The target is a TerB family tellurite resistance protein from Maribacter sp.

Target sequence: MENIKEKLHHNLGKLFYAVAMADKKIEVEEITVFKTEIRNRWGDPDVKQNELAVKGHHEIINVFTQLQAITAESDSCFNEFSEFYNEHKNLFSTDIKKRIWNTAQAIALSFAHKNKSELILLAKLKILLEK

Starting minibinder: PPSLSERRLFRFISLLRRLDSLFDYFGGNPIATEFLFRSFINFLNSSESFSEEDIFEFLEELDEFFDFFRRRQ

The predicted pose of the binder on its target:
Amino acid sequence: MENIKEKLHHNLGKLFYAVAMADKKIEVEEITVFKTEIRNRWGDPDVKQNELAVKGHHEIINVFTQLQAITAESDSCFNEFSEFYNEHKNLFSTDIKKRIWNTAQAIALSFAHKNKSELILLAKLKILLEK
Amino acid sequence: PPSLSERRLFRFISLLRRLDSLFDYFGGNPIATEFLFRSFINFLNSSESFSEEDIFEFLEELDEFFDFFRRRQ
Repeated sequence: MENIKEKLHHNLGKLFYAVAMADKKIEVEEITVFKTEIRNRWGDPDVKQNELAVKGHHEIINVFTQLQAITAESDSCFNEFSEFYNEHKNLFSTDIKKRIWNTAQAIALSFAHKNKSELILLAKLKILLEK
Repeated sequence: PPSLSERRLFRFISLLRRLDSLFDYFGGNPIATEFLFRSFINFLNSSESFSEEDIFEFLEELDEFFDFFRRRQ
């Protein structure tokens, strides 16, 4: 059942985890905010009850949860996303890049403990997406 | 391949770590921390496209603001 769209959402999970974990901790309240932002921005509103399809937001959240469980390092996850982006630039339309940027920004702005590490990742992401 | 990618990225990270010092210096003041955070995000959003040089210049301006603010304290 894996396809390129699922690989995209898988690697988005790595990116958004990297933003959330930039300050080396994720509070329980922040996990709820994260899931809400992902559901709102990457959710599929047309899911039929009789047709259970893999939704993009489910894959993003699943990857985030797996990375949190092993306490994966933020920089490593960002680098993995960056490699995927550079290898698959054709997947990243202007609309998808804007959605990615807006999501990362929302995650960073929603967290109570704002810090320089999140700004560093946002700046690196901005530069990456402009390539 | 442009050499500006990796070397400028390392220079960019160095400037962002100086911004880290700003956050640490003002870390006991949540209003100042929030102001710096949102100012940088507003800068990143202020144009549809940035060069690495634009970001370096902005970070240098923030660093100079920090030095000016420190001298007045």

Every structure and binding outcome here is computed; none comes from a measurement.

## Trial 1

The binder takes Phe37→Tyr in helix 2. The starting design, the first incumbent, has no reliable docking position, so Phe37 has no known partners. The variant is predicted to bind about as well as the incumbent. The added hydroxyl does not settle the pose, and Phe37 stays.

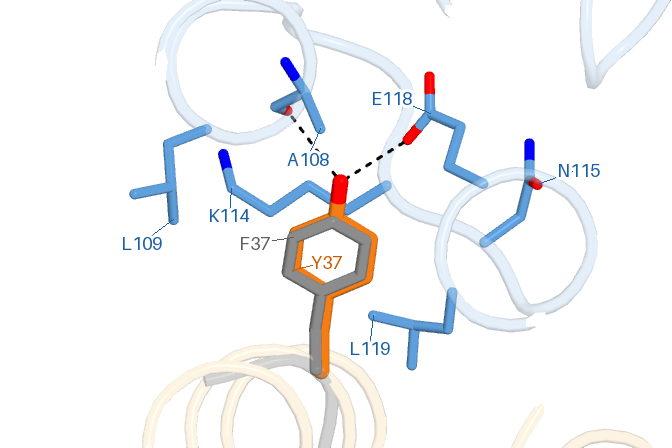
Phe37→Tyr near target Leu109, Lys114 and Leu119, with the old side chain gray, the new one orange and target residues blue. In every panel, a dashed line is a polar contact in that particular model; the text goes by what most predictions agree on, which may be fewer bonds.

## Trial 2

Phe12→Gln changes a helix 1 residue with no established contacts. Per the model, it probably does not alter affinity. Trading the ring for a polar amide leaves the placement uncertain, and the incumbent stands.

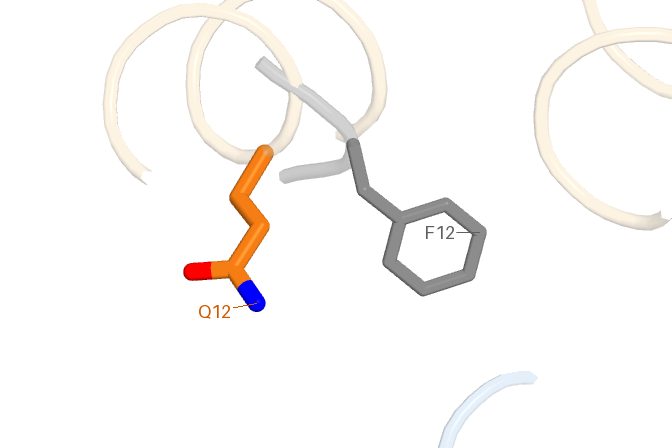
Phe12→Gln, with the old binder laid onto the new pose and no target residue close enough to draw.

## Trial 3

Leu9→Phe in helix 1 comes with Phe40→Asp in helix 2; neither old residue has a defined partner. Predicted binding after the pair is reduced, and both are dropped. No clear pose emerges. A charge in place of a hydrophobic ring may be costly, but its effect is not isolated.

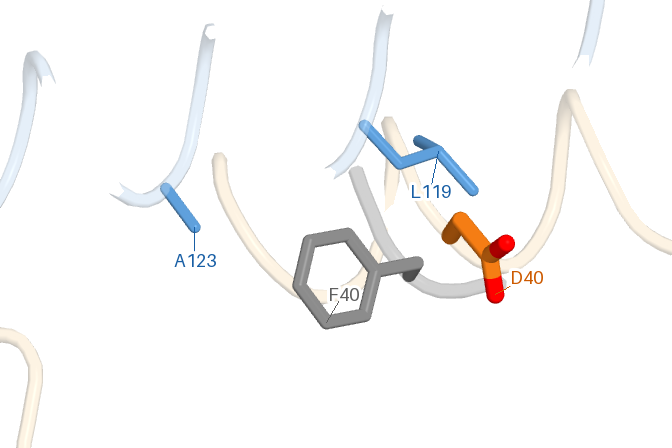
Phe40→Asp with target Leu119 and Ala123.

## Trial 4

Glu48→Asp shortens a binder loop residue whose contacts are unknown. Relative to the incumbent, the variant is predicted to bind about the same. The charge is preserved, docking stays unresolved, and Glu48 remains.

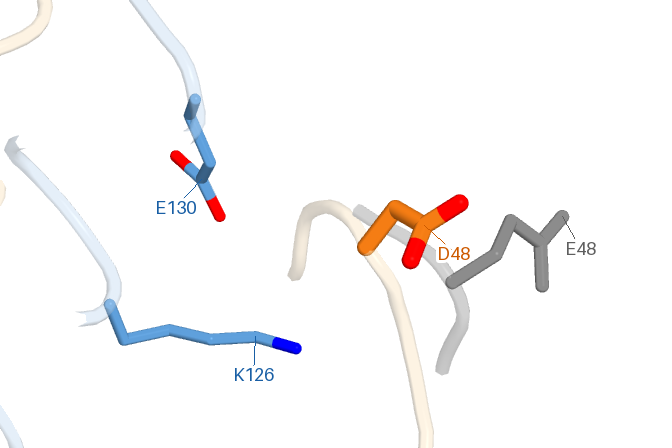
Glu48→Asp with target Lys126 and Glu130.

## Trial 5

Phe37→Arg and Asn45→Asp in helix 2 join Ile55→Leu in helix 3, all at sites without assigned contacts. Set against the incumbent, the variant is a weaker predicted binder and is discarded. It puts new charges on helix 2, but without a dependable pose the cause is unclear.

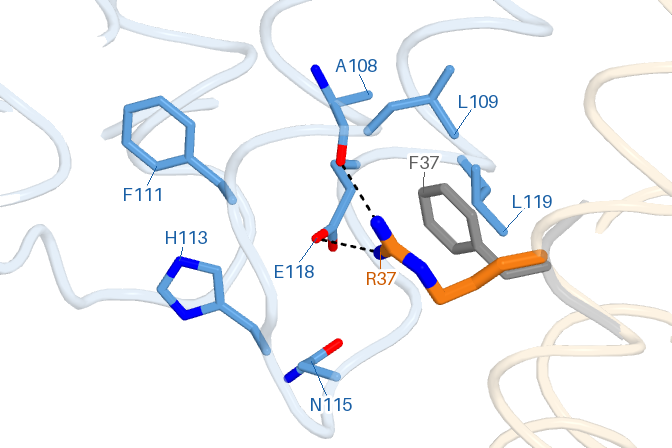
Phe37→Arg with target Leu109, Phe111, His113 and Leu119.

## Trial 6

Asp20→Trp in helix 1 accompanies Phe37→Leu and Leu44→Val in helix 2. None of the originals can be placed on the target. Together the substitutions give a computed affinity that is compromised, and none is kept. The pose remains uncertain; valine's poor fit to helices is one possible factor.

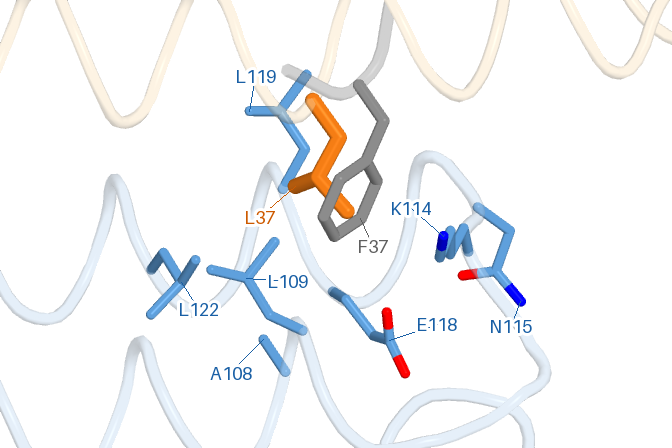
Phe37→Leu with target Leu109, Lys114, Leu119 and Leu122.

## Trial 7

Glu34→Ile and Asn45→Leu replace polar helix 2 residues with no known partners. The variant is predicted to bind less avidly than the incumbent, which stays. The extra hydrophobic surface brings no settled docking, so contacts cannot explain the loss.

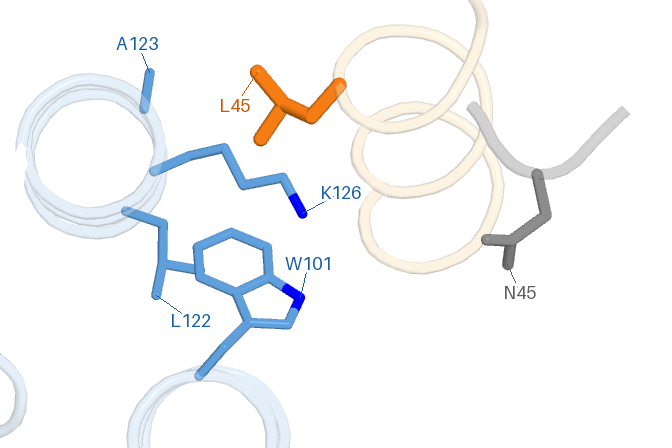
Asn45→Leu with target Trp101, Leu122, Ala123 and Lys126, the old binder laid onto the new pose.

## Trial 8

Leu16→Ile in helix 1 is paired with Ser49→Gln in the loop, both at sites with undetermined contacts. Per the model, affinity probably does not change. Each largely preserves the residue's character, the binder still lacks a firm position, and neither is retained.

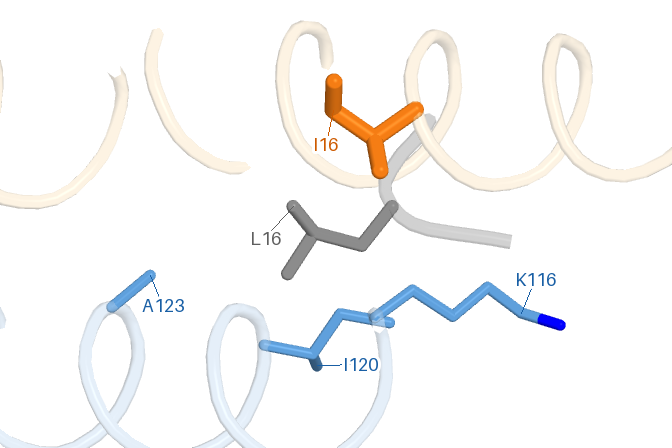
Leu16→Ile with target Lys116, Ile120 and Ala123.

## Trial 9

Phe37→His in helix 2 and Phe50→Arg in the loop replace rings with no assigned partners. Modelled binding afterward is reduced, tentatively, and the pair is set aside. Lost hydrophobic surface could matter, though there is no trustworthy pose to check.

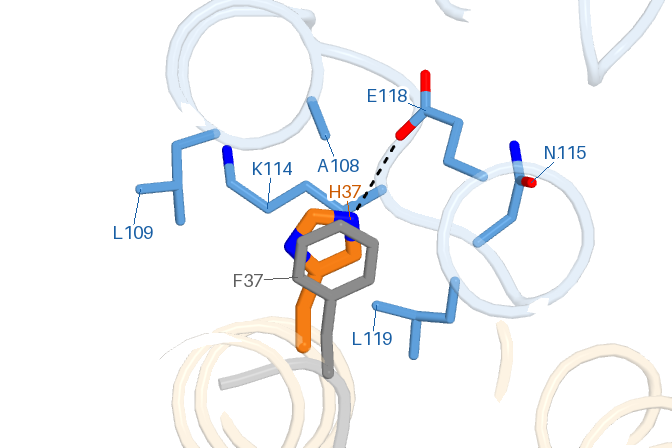
Phe37→His with target Leu109, Lys114 and Leu119.

## Trial 10

Glu34→Asp, Leu44→Phe and Asn45→Asp all fall in helix 2, whose contacts are undefined. Relative to the incumbent, the variant is expected to bind worse and is not kept. Docking is still ambiguous. Every variant so far that replaces Asn45 loses ground, but always alongside other substitutions.

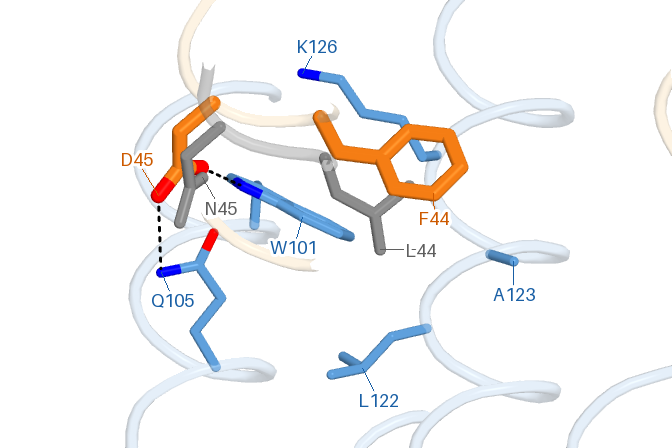
Leu44→Phe and Asn45→Asp with target Trp101, Gln105, Leu122 and Lys126.

## Trial 11

Phe23→Met in helix 1 and Glu52→Leu in helix 3 change residues without established partners. Set against the incumbent, the variant is a roughly equivalent predicted binder. It gains no definite pose, and the starting design stays.

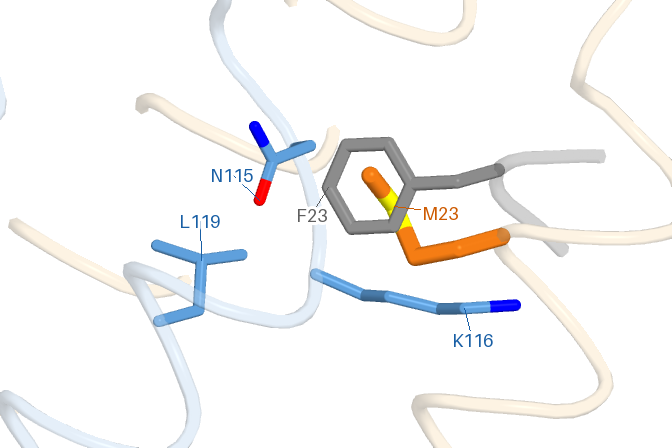
Phe23→Met with target Asn115, Lys116 and Leu119.

## Trial 12

Ile13→Ala in helix 1 joins Phe37→Tyr and Ile41→Leu in helix 2. None of the old residues has known contacts. Together the substitutions give a computed affinity that is greatly improved, and the variant becomes the incumbent.

The binder now docks in a defined position. Its Tyr37 rests against target Lys114 and Leu119, and its Leu41 against target Gln105 and Leu109, while Ala13 makes no lasting contact. The ring and the leucine plausibly cover the target's leucines and the nonpolar stems of their neighbours. Tyr37 alone makes little difference in trial 1, so Ala13, Leu41 or both appear necessary, perhaps in concert with it.

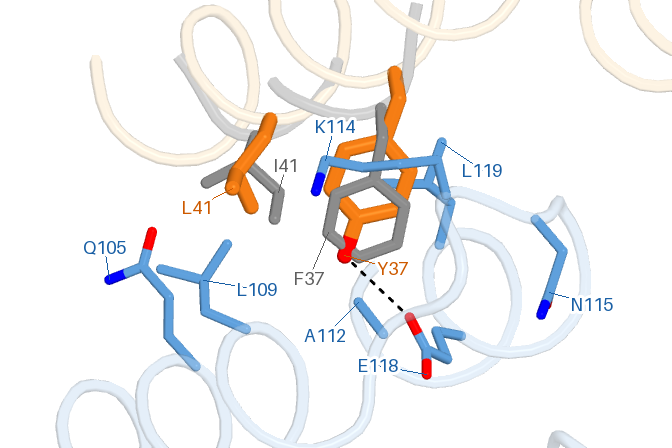
Phe37→Tyr and Ile41→Leu with target Gln105, Leu109, Lys114 and Leu119.

## Trial 13

The substitutions are Ser21→Gln in helix 1, Arg38→Asp in helix 2 and Ser49→Gln in the loop. Ser21 has no steady partner, Arg38 lies close to the like charge of target Lys114, and Ser49 touches target Glu130. The variant is predicted to bind more avidly than the incumbent and replaces it.

Asp38 forms a salt bridge with Lys114, Gln49 still touches Glu130, and Gln21 remains unengaged. Turning repulsion into attraction is the likeliest reason, although Asp38 is not tested alone.

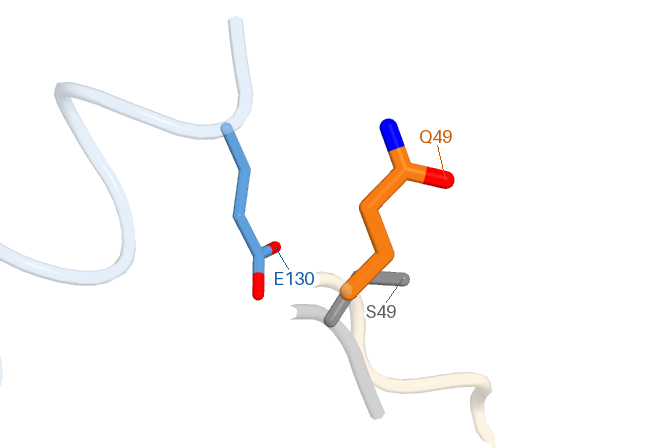
Ser49→Gln with target Glu130.

## Trial 14

Leu19→Val in helix 1 comes with Phe50→Leu in the loop. Leu19 lies against target Leu119; Phe50 leans on target Lys126 and hydrogen-bonds through the backbone to target Glu130. Per the model, the pair probably boosts affinity, and both carry forward.

Val19 only grazes Leu119, while Leu50 keeps the contacts of Phe50, so a ring seems unnecessary there. Binder Leu16 gains contact with target Lys124, and binder Leu44 loses target Leu122. Smaller side chains may let the helices reseat, but the contacts do not clearly explain the gain.

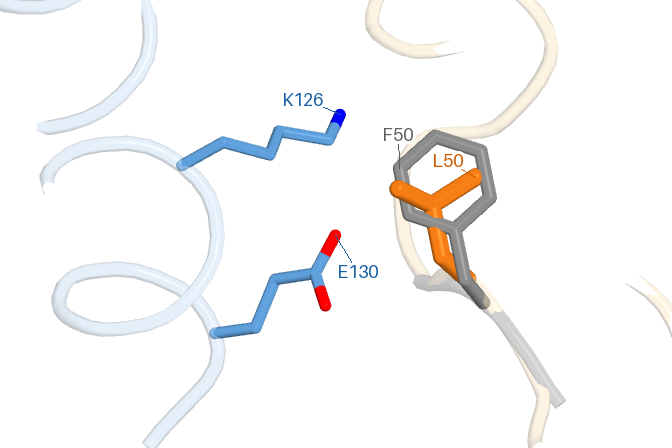
Phe50→Leu with target Lys126 and Glu130.

## Trial 15

Leu59→Asn changes a helix 3 residue with no persistent target contact. Predicted binding after the substitution is improved, and this variant is the new incumbent.

Asn59 does not engage the target either. However, binder Leu16 moves from target Lys124 to Ile120 and Ala123, and binder Asp20 also meets Ile120. The effect is probably indirect: altered packing within the binder may bring helix 1 onto a more hydrophobic patch.

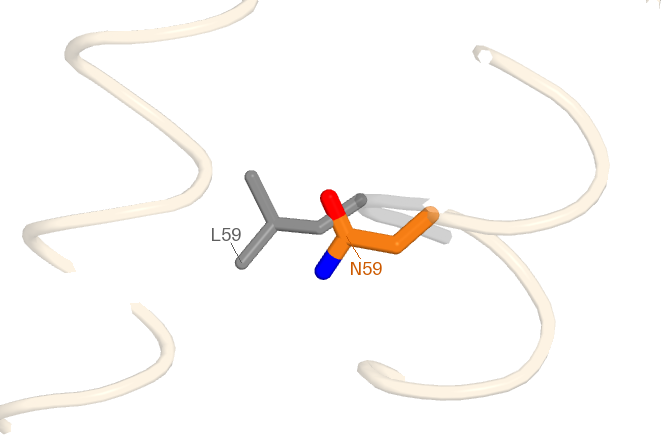
Leu59→Asn, with no target residue close enough to draw.

## Trial 16

Phe12→Leu in helix 1 accompanies Phe40→Trp and Leu44→Ile in helix 2. Phe12 covers target Ala123 and Ile127, and Phe40 covers Leu119 and Ala123. Leu44 touches target Trp101 and Ala123, with a backbone hydrogen bond to Lys126. Relative to the incumbent, the variant is predicted to bind far worse and is discarded.

The defined pose is lost. All the old side chains converge on the small Ala123, so shrinking one, enlarging another and shifting the branch of the third probably spoils a close fit, even though all stay hydrophobic. No single substitution can be blamed.

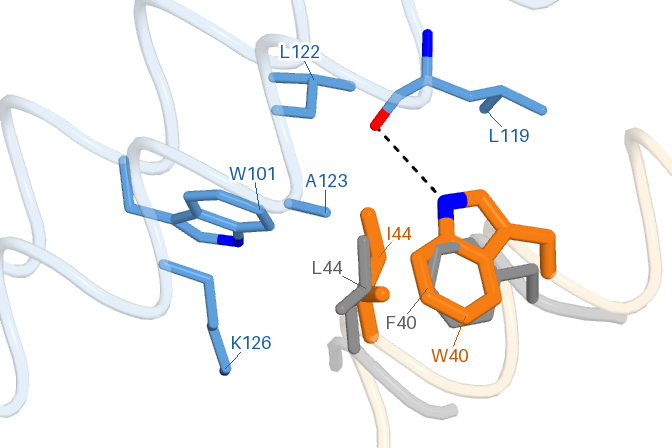
Leu44→Ile and Phe40→Trp with target Trp101, Leu119, Ala123 and Lys126.

## Trial 17

Glu48→Asp shortens a loop residue that now forms a salt bridge with target Lys98. Set against the incumbent, the variant is an approximately equivalent predicted binder. Asp48 keeps the bridge, probably because the flexible lysine can reach either acid. Glu48 stays.

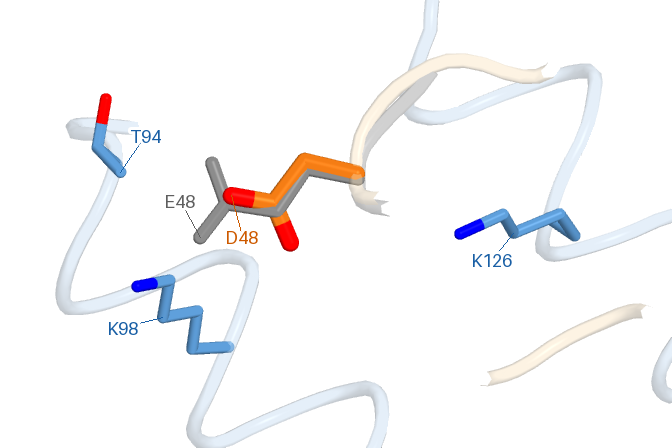
Glu48→Asp with target Thr94, Lys98 and Lys126.

## The best design

The trial 15 variant is best overall, with far stronger predicted binding than the start. It carries Ile13→Ala, Leu19→Val, Ser21→Gln, Phe37→Tyr, Arg38→Asp, Ile41→Leu, Ser49→Gln, Phe50→Leu and Leu59→Asn.

Final sequence: PPSLSERRLFRFASLLRRVDQLFDYFGGNPIATEFLYDSFLNFLNSSEQLSEEDIFEFNEELDEFFDFFRRRQ

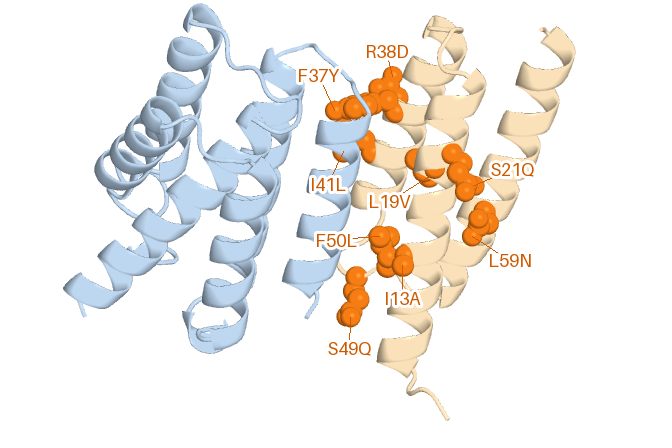
The final complex, with the target pale blue, the binder pale orange and side chains that differ from the start as orange spheres.

## What this target wants

The predictions favor a closely fitted hydrophobic face on binder helices 1 and 2. Binder Phe12, Phe40 and Leu44 surround target Ala123, while Tyr37 and Leu41 cover target Leu109 and Leu119. Binder Leu9, Leu16 and Phe23 extend this face over target Ile127, Ile120 and Leu119, respectively.

Around it, the modelled interface pairs opposite charges: binder Asp20 and Asp24 with target Lys116, Glu34 and Asp38 with Lys114, either acid at position 48 with Lys98, and Arg8 with Glu130. Binder Asn45 offers a neutral amide for hydrogen bonds to target Trp101 and Gln105. Backbone hydrogen bonds link binder Leu44 and Ser47 to target Lys126, and Leu50 to Glu130. Many of these contacts are never tested individually.

The predictions argue against a positive charge beside target Lys114 and against reshaping the side chains around Ala123 all at once. They also favor attention to positions away from the interface, since asparagine at binder position 59 improves computed binding without any steady contact with the target.